Researcher: The target is a STAS/SEC14 domain-containing protein from Hymenobacter.

Target sequence: MLDNPALLILGSTPALSVYYDAENQWLYADWQGAYKAGTAHRSAQLLVQCLQSYPCQKLLNSTLQVTSSWNGKEKWAGETLFPLLASFGIRYIACVYSKQWPARHSLDVAMEYTTQPFIVSFDDLATAYSWLQQTG

Starting minibinder sequence: SIAAISREMPALTQKIFKVLEREGRREDKQAAAAEAGEPGDTEESRREAREDKRLMRELLEEYRRPRERREALAARRARRRGRHPHR

Modelled complex:
């Protein structure tokens, strides 16, 4: 998680904390922990609600603190979650890999199913952050 | 703006959320069945999952069309604005 006092916490689920970055005017999604059944749909609802309250075109999407594979939700993420975010206005996502191999693999698999929006993956948060600032 | 978002909380968003809730409940049931050593992935469950996926795709397409129409209208207005153009 970025230590930035300009970040406004918008809401959370057991798997996800969502912040608004007022300085950059984008959403920051900080995923965490081992996958637990049922939390993916609640996290998707939270993200859409945040986009409705704080419209923006950019998402900083961190899985740095994810500790497990996504337990089969890779396809759903690529075919539903990411297109859902695109439908509500997101044009660019900077994804940050976990350091844990199973979670890194899950992101790669999800990307194989994803056609929208435009997503680039990074090994560290600072690089993702800088890229997202310059994109668009 | 927040006002613009409030006007765009339509029936489509409600339908999308209901599909998400149904998918989540199905996953919960499958996880509970697995912990009990029972089959959670039945023919009926797979059929319902396919229908929810189809419905979600249709809902997202239906949401996209109104958004694209608004964007197209805004672009036309920008092209036709004559008094104080800035382009």
């Amino acid at each position: 998680m970025l230590d930035n006092p300009a970040l406004l916490i918008l809401g959370s689920t057991p798997a996800l904390s969502v912040y608004y970055d007022a300085e950059n005017q984008w959403l920051y999604a900080d995923w965490q922990g081992a996958y637990k059944a049922g939390t993916a749909h609640r996290s998707a609802q939270l993200l859409v609600q945040c986009l409705q309250s704080y419209p923006c075109q950019k998402l900083l999407n961190s899985t740095l603190q994810v500790t497990s594979s996504w337990n089969g939700k890779e396809k759903w993420a690529g075919e539903t979650l990411f297109p859902l975010l695109a439908s509500f206005g997101i044009r660019y996502i900077a994804c940050v890999y976990s350091k844990q191999w199973p979670a890194r693999h899950s992101l790669d698999v999800a990307m194989e199913y994803t056609t929208q929006p435009f997503i680039v993956s990074f090994d560290d948060l600072a690089t993702a952050y800088s890229w997202l600032q310059q994109t668009g | 703006s927040i006002a613009a978002i409030s006007r765009e909380m339509p029936a489509l968003t409600q339908k999308i959320f209901k599909v998400l809730e149904r998918e989540g409940r199905r996953e919960d049931k499958q996880a509970a069945a697995a912990e009990a050593g029972e089959p959670g992935d039945t023919e009926e469950s797979r059929r319902e999952a396919r229908e929810d996926k189809r419905l979600m795709r249709e809902l997202l397409e239906e949401y996209r069309r109104p958004r694209e129409r608004r964007e197209a209208l805004a672009a036309r207005r920008a092209r036709r604005r004559g008094r104080h153009p800035h382009r």

Modeller: All structures and binding outcomes here are computed predictions, not laboratory measurements.

Researcher: What does G24L do? Gly24, in the binder's first helix, only grazes target Gly38 and His41.

Modeller: The mutant ranks worse than the starting design, which remains our reference. Leu24 packs against target Ala40, His41, Lys73 and Trp76, but the binder shifts, and its Phe17 and Tyr63 lose contacts. There is probably too little room for leucine in the original pose.

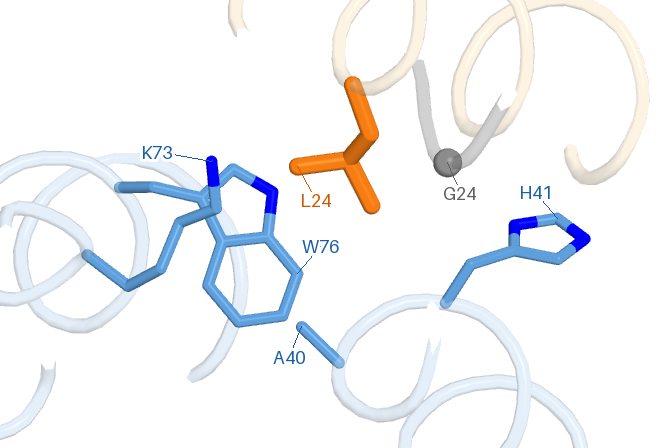
G24L beside target Ala40, His41, Lys73 and Trp76, with the old residue gray, the new one orange and the target's residues blue. In every panel, a dashed line is a polar contact in that particular model; a bond that most other predictions lack is treated as absent in the text.

Researcher: And F17R, G24N and L60Y together?

Modeller: Besides Gly24, these replace binder Phe17, which lies against target Gln45, Val48 and Gln49, and Leu60, which meets target Pro83 and Leu84 from the second helix. Predicted binding is far weaker, and no reliable pose emerges. Placing a charge against Val48 or crowding either of the other sites could be responsible.

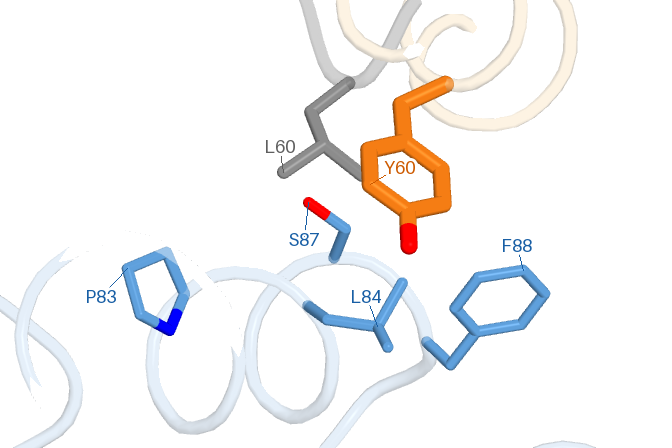
L60Y laid onto the reference pose, near target Pro83, Leu84, Ser87 and Phe88.

Researcher: What about D28E with Y63H? Binder Asp28 brushes target Ala37 and Gly38, while Tyr63 rests on target Ser87 and Phe88.

Modeller: This pair scores far above the reference and replaces it. Glu28, one carbon longer, packs on Ala37 and Gly38 and forms a salt bridge with target Arg42. His63 keeps a ring against Phe88 and hydrogen-bonds to the Ser87 backbone. Better reach and the new hydrogen bond are both plausible explanations, but neither mutation appears alone.

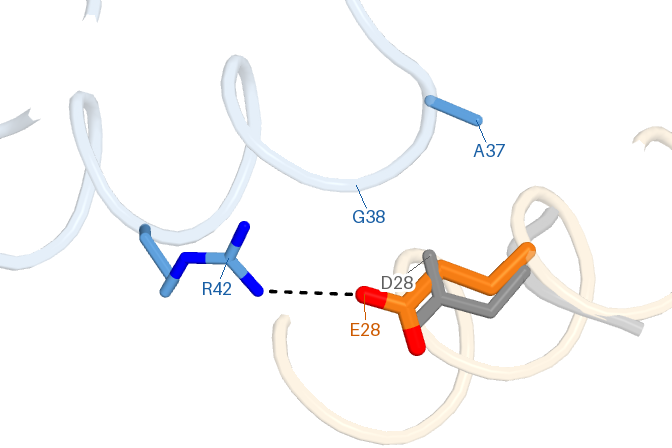
D28E with target Ala37, Gly38 and Arg42.

Researcher: How do M9I and E23P fare?

Modeller: Both sit in the first helix, where Met9 skims target Gln52, and Glu23 leans on target His41 and hydrogen-bonds to Trp76. The mutant ranks far worse. Ile9 has no lasting contact, and Pro23 keeps His41 but loses the hydrogen bond. Proline also lacks the backbone NH a helix relies on, making it the likelier culprit, though the two are not separated.

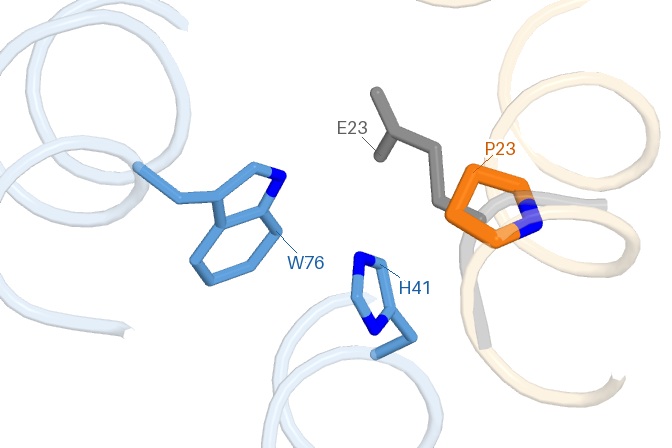
E23P next to target His41 and Trp76.

Researcher: Suppose L60V shortens the binder side chain that sits on target Pro83 and Leu84.

Modeller: Predicted binding is essentially unchanged, so the reference keeps leucine. Valine covers the same residues, and binder Ile16 now touches Leu84 too. A smaller hydrophobic side chain seems sufficient for this nonpolar patch.

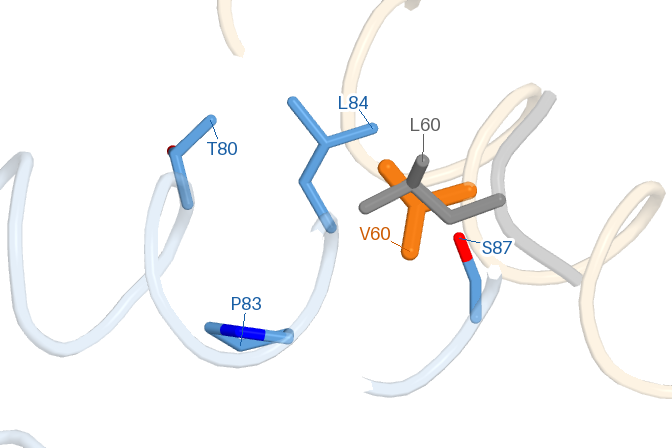
L60V among target Thr80, Pro83, Leu84 and Ser87.

Researcher: What happens with F17Y, E21I and E27D?

Modeller: Binder Phe17 packs on target Gln45, Val48 and Gln49, and Glu21 hardly reaches Gln45. Glu27 hydrogen-bonds to target Tyr35 and the Gly38 backbone, and lies against Tyr35, Ala37 and Lys73. The mutant scores level with the reference and is not kept. Tyr17 retains only Val48, and Ile21 stays marginal. Asp27 preserves the hydrogen bonds, touches target His41 and pairs with Lys73, suggesting that the shorter acid can do the same job.

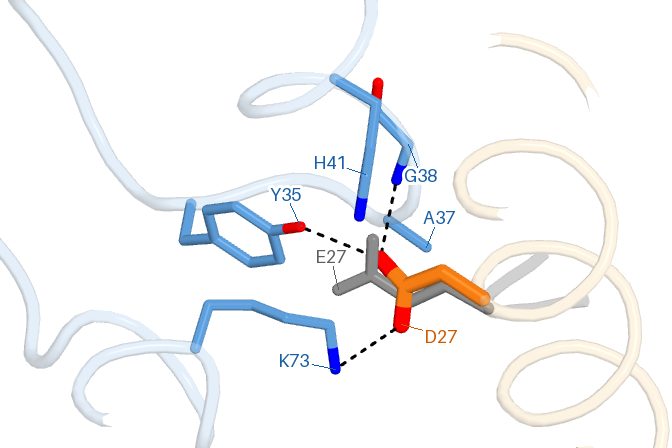
E27D with target Tyr35, Ala37, Gly38, His41 and Lys73.

Researcher: Take E23Y with L60Y. Binder Glu23 contacts target His41 and Trp76, and Leu60 covers Pro83 and Leu84.

Modeller: Predicted binding is reduced. Tyr23 packs on Trp76 without the hydrogen bond or the His41 contact, while Tyr60 trades Leu84 for target Ser87. Both mutants containing Tyr60 fall below the reference, which hints that the ring is too bulky, but each carries other mutations.

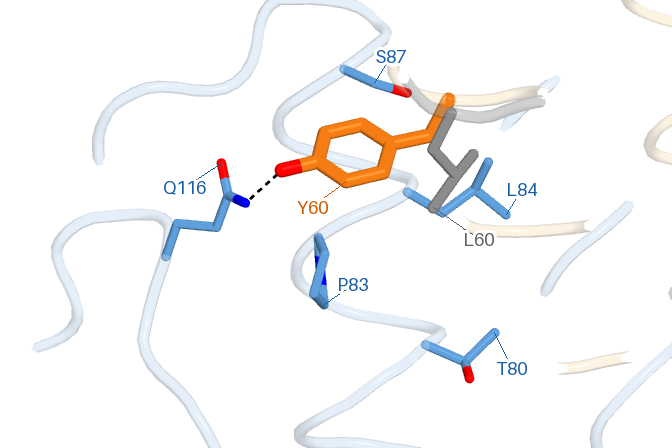
L60Y near target Thr80, Pro83, Leu84, Ser87 and Gln116.

Researcher: E28L replaces the binder glutamate that touches target Ala37 and Gly38 and pairs with Arg42. What follows?

Modeller: It ranks about the same, and Glu28 stays. Leucine keeps the packing without the salt bridge, so the charge looks dispensable. Any earlier benefit from D28E may have come from reaching that target loop, or the gain may belong to Y63H.

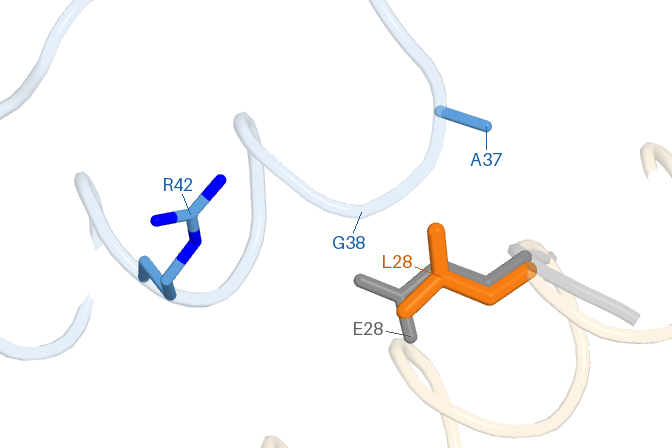
E28L beside target Ala37, Gly38 and Arg42.

Researcher: And P66A? Pro66 is in the binder's second helix, with no consistent target contact.

Modeller: Predicted binding is improved, and this becomes the reference. Ala66 makes no steady contact either, and binder Phe17 even loses a backbone hydrogen bond to target Gln45, so contacts don't explain the gain. Alanine suits a helix much better than proline and may steady the stretch carrying binder His63 and Arg67.

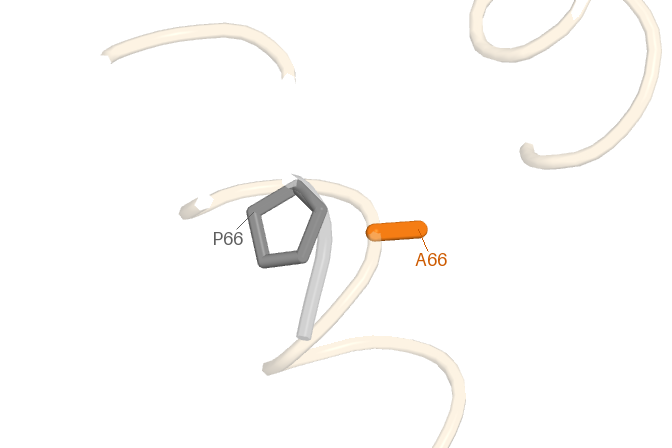
P66A, with no target residue close enough to be drawn.

Researcher: What does E27D do alone? Binder Glu27 now has a salt bridge to target Lys73, alongside its contacts with Tyr35, Ala37 and Gly38.

Modeller: The ranking hardly moves, so the reference stands. Asp27 holds the hydrogen bonds and salt bridge, and swaps packing on Tyr35 for target His41. The carboxylate appears to matter more than the length of its side chain.

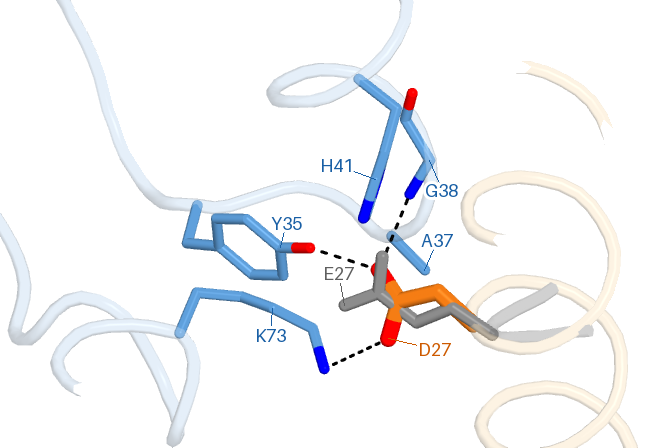
E27D amid target Tyr35, Ala37, Gly38, His41 and Lys73.

Researcher: How about E21F, K53V and R64Q?

Modeller: Binder Glu21 grazes target Gln45, and Arg64 rests on Ser87. Binder Lys53 forms a salt bridge with target Glu79 but also sits near the like charge of Lys75. The mutant scores alongside the reference and is set aside. Phe21 and Val53 have no steady contacts, and Gln64 scarcely reaches Ser87, while binder Leu60 and His63 gain hydrogen bonds to it. Losing an attraction and a repulsion together at position 53 may roughly cancel.

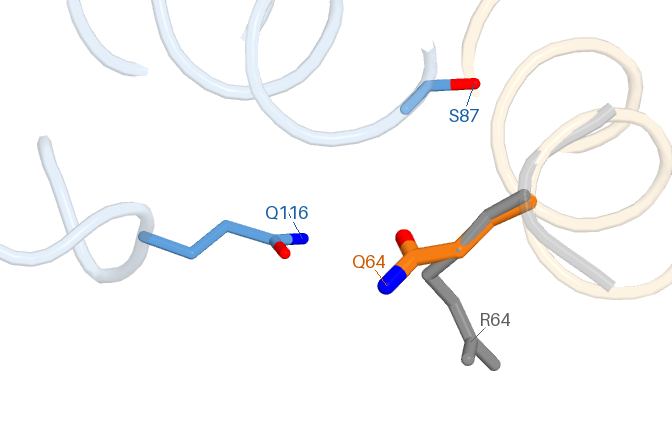
R64Q near target Ser87 and Gln116.

Researcher: Now K18A, E27D and A75R. Binder Lys18 and Ala75 have no stable target contacts, while Glu27 engages target Tyr35, Ala37, Gly38 and Lys73.

Modeller: Predicted binding is again unchanged, and none is carried forward. Asp27 behaves as before, and neither Ala18 nor Arg75 engages the target, which probably explains why their changes in charge count for little.

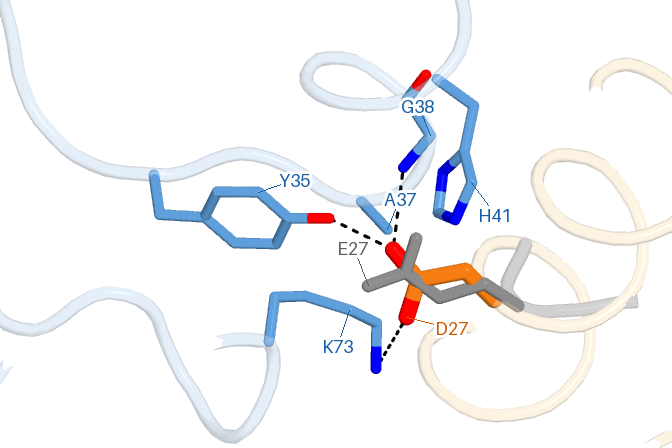
E27D facing target Tyr35, Ala37, Gly38, His41 and Lys73.

Researcher: What comes of A34G, L60V and A74L?

Modeller: Binder Ala34, in the first helix, and Ala74, in the second, lack steady target contacts, while Leu60 currently touches target Pro83, Leu84 and Ser87. The mutant ranks better and is the new reference. Val60 keeps Pro83 and Leu84, and binder Ile16 gains Leu84, but binder Glu23 loses its hydrogen bond to target Trp76 and Glu27 its packing on Lys73. Gly34 and Leu74 stay off the interface. Since L60V alone was neutral earlier, the contacts offer no clear explanation, and no single mutation can take the credit.

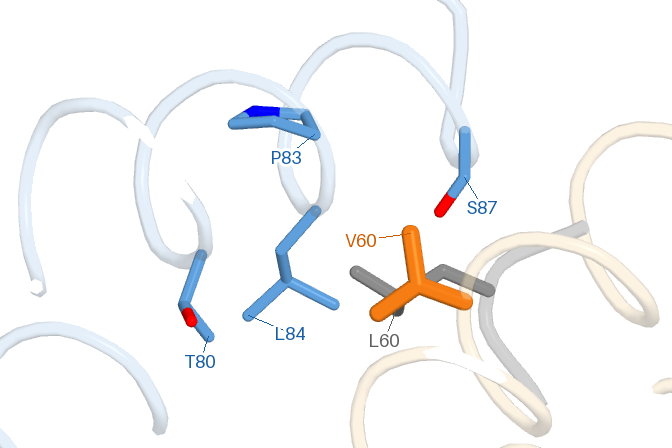
L60V with target Thr80, Pro83, Leu84 and Ser87.

Researcher: Consider I16K, L20K and E21S. Binder Ile16 sits on target Leu84 and Phe88, Leu20 on His41, Ala44 and Gln45, and Glu21 at the edge of Gln45.

Modeller: This scores far below the reference, with no dependable pose. The lysines would put charges where hydrophobic side chains were packed, and shedding water from a charge is costly. They are likelier causes than Ser21, since other mutants tolerate changes at that position.

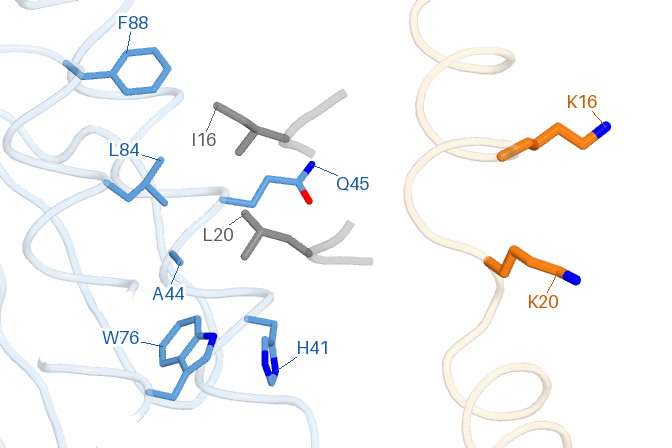
L20K and I16K laid onto the reference pose, near target His41, Ala44, Gln45, Trp76, Leu84 and Phe88.

Researcher: And K18A by itself, where the binder's lysine has no regular target partner?

Modeller: Predicted binding is neither stronger nor weaker, so Lys18 stays. Alanine finds no partner either, consistent with a position outside the interface.

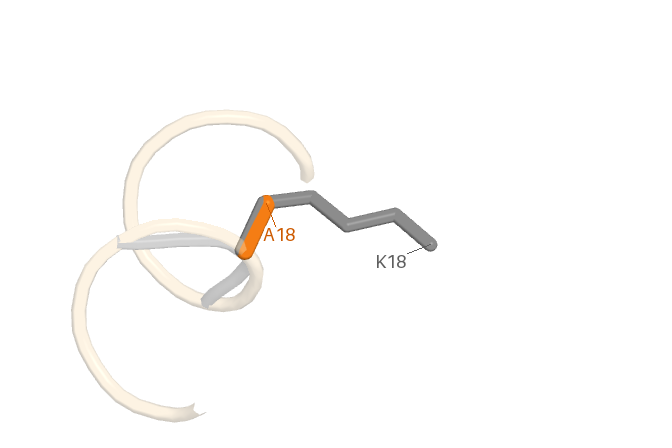
K18A, with no target residue near enough to show.

Researcher: What about E27D, E62Q and R69E?

Modeller: Binder Glu27 now contacts target Tyr35, Ala37 and Gly38, while Glu62 and Arg69 in the second helix have no steady contacts. The mutant ranks about equal, leaving the reference in place. Gln62 and Glu69 remain uninvolved. Asp27 pairs with target Lys73 and touches His41, and binder Glu23 regains its hydrogen bond to Trp76, while Leu20 loses His41. These exchanges apparently bring no net benefit.

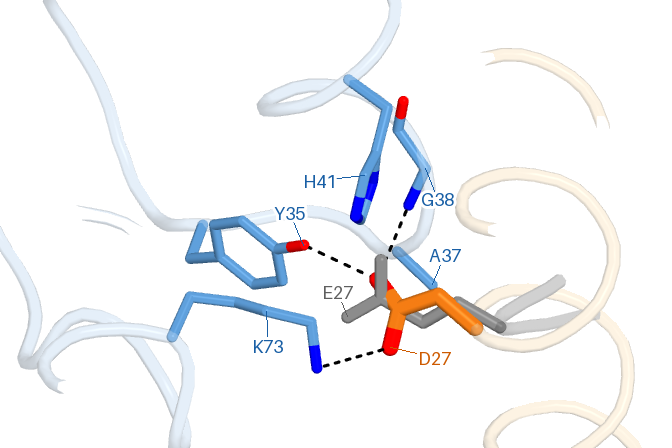
E27D alongside target Tyr35, Ala37, Gly38, His41 and Lys73.

Researcher: Which design is best overall?

Modeller: The one carrying D28E, A34G, L60V, Y63H, P66A and A74L. It ranks far better than the start, and its predicted interface is confident.

Final sequence: SIAAISREMPALTQKIFKVLEREGRREEKQAAAGEAGEPGDTEESRREAREDKRLMRELVEEHRRARERREALLARRARRRGRHPHR

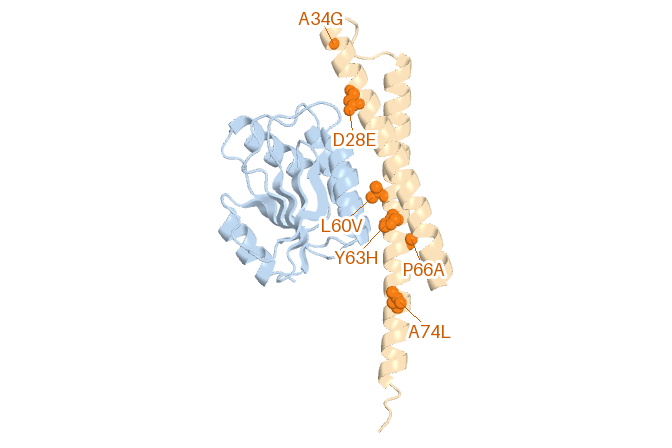
The final complex, with the target pale blue, the binder pale orange and side chains that differ from the start as orange spheres.

Researcher: So what does this target want from a binder?

Modeller: The predictions favor a hydrophobic core: binder Ile16 against target Leu84 and Phe88, Phe17 against Val48, Leu20 against Ala44 and its neighbors, and valine or leucine at 60 against Pro83 and Leu84.

At one end, they favor either acid at binder position 27, hydrogen-bonding to target Tyr35 and the Gly38 backbone, and a side chain at 28 that reaches Gly38, charged or not. At the other, binder His63 and Arg67 hydrogen-bond to the backbone around target Ser87 and pack on Phe88, with alanine preferred over proline at 66. Binder positions 18 and 21 look permissive, and extra salt bridges show no clear benefit.

Avoid bulk at binder position 24. On the less certain evidence of combined mutations, also avoid positive charges at 16, 17 and 20, tyrosine at 60, and proline or tyrosine at 23.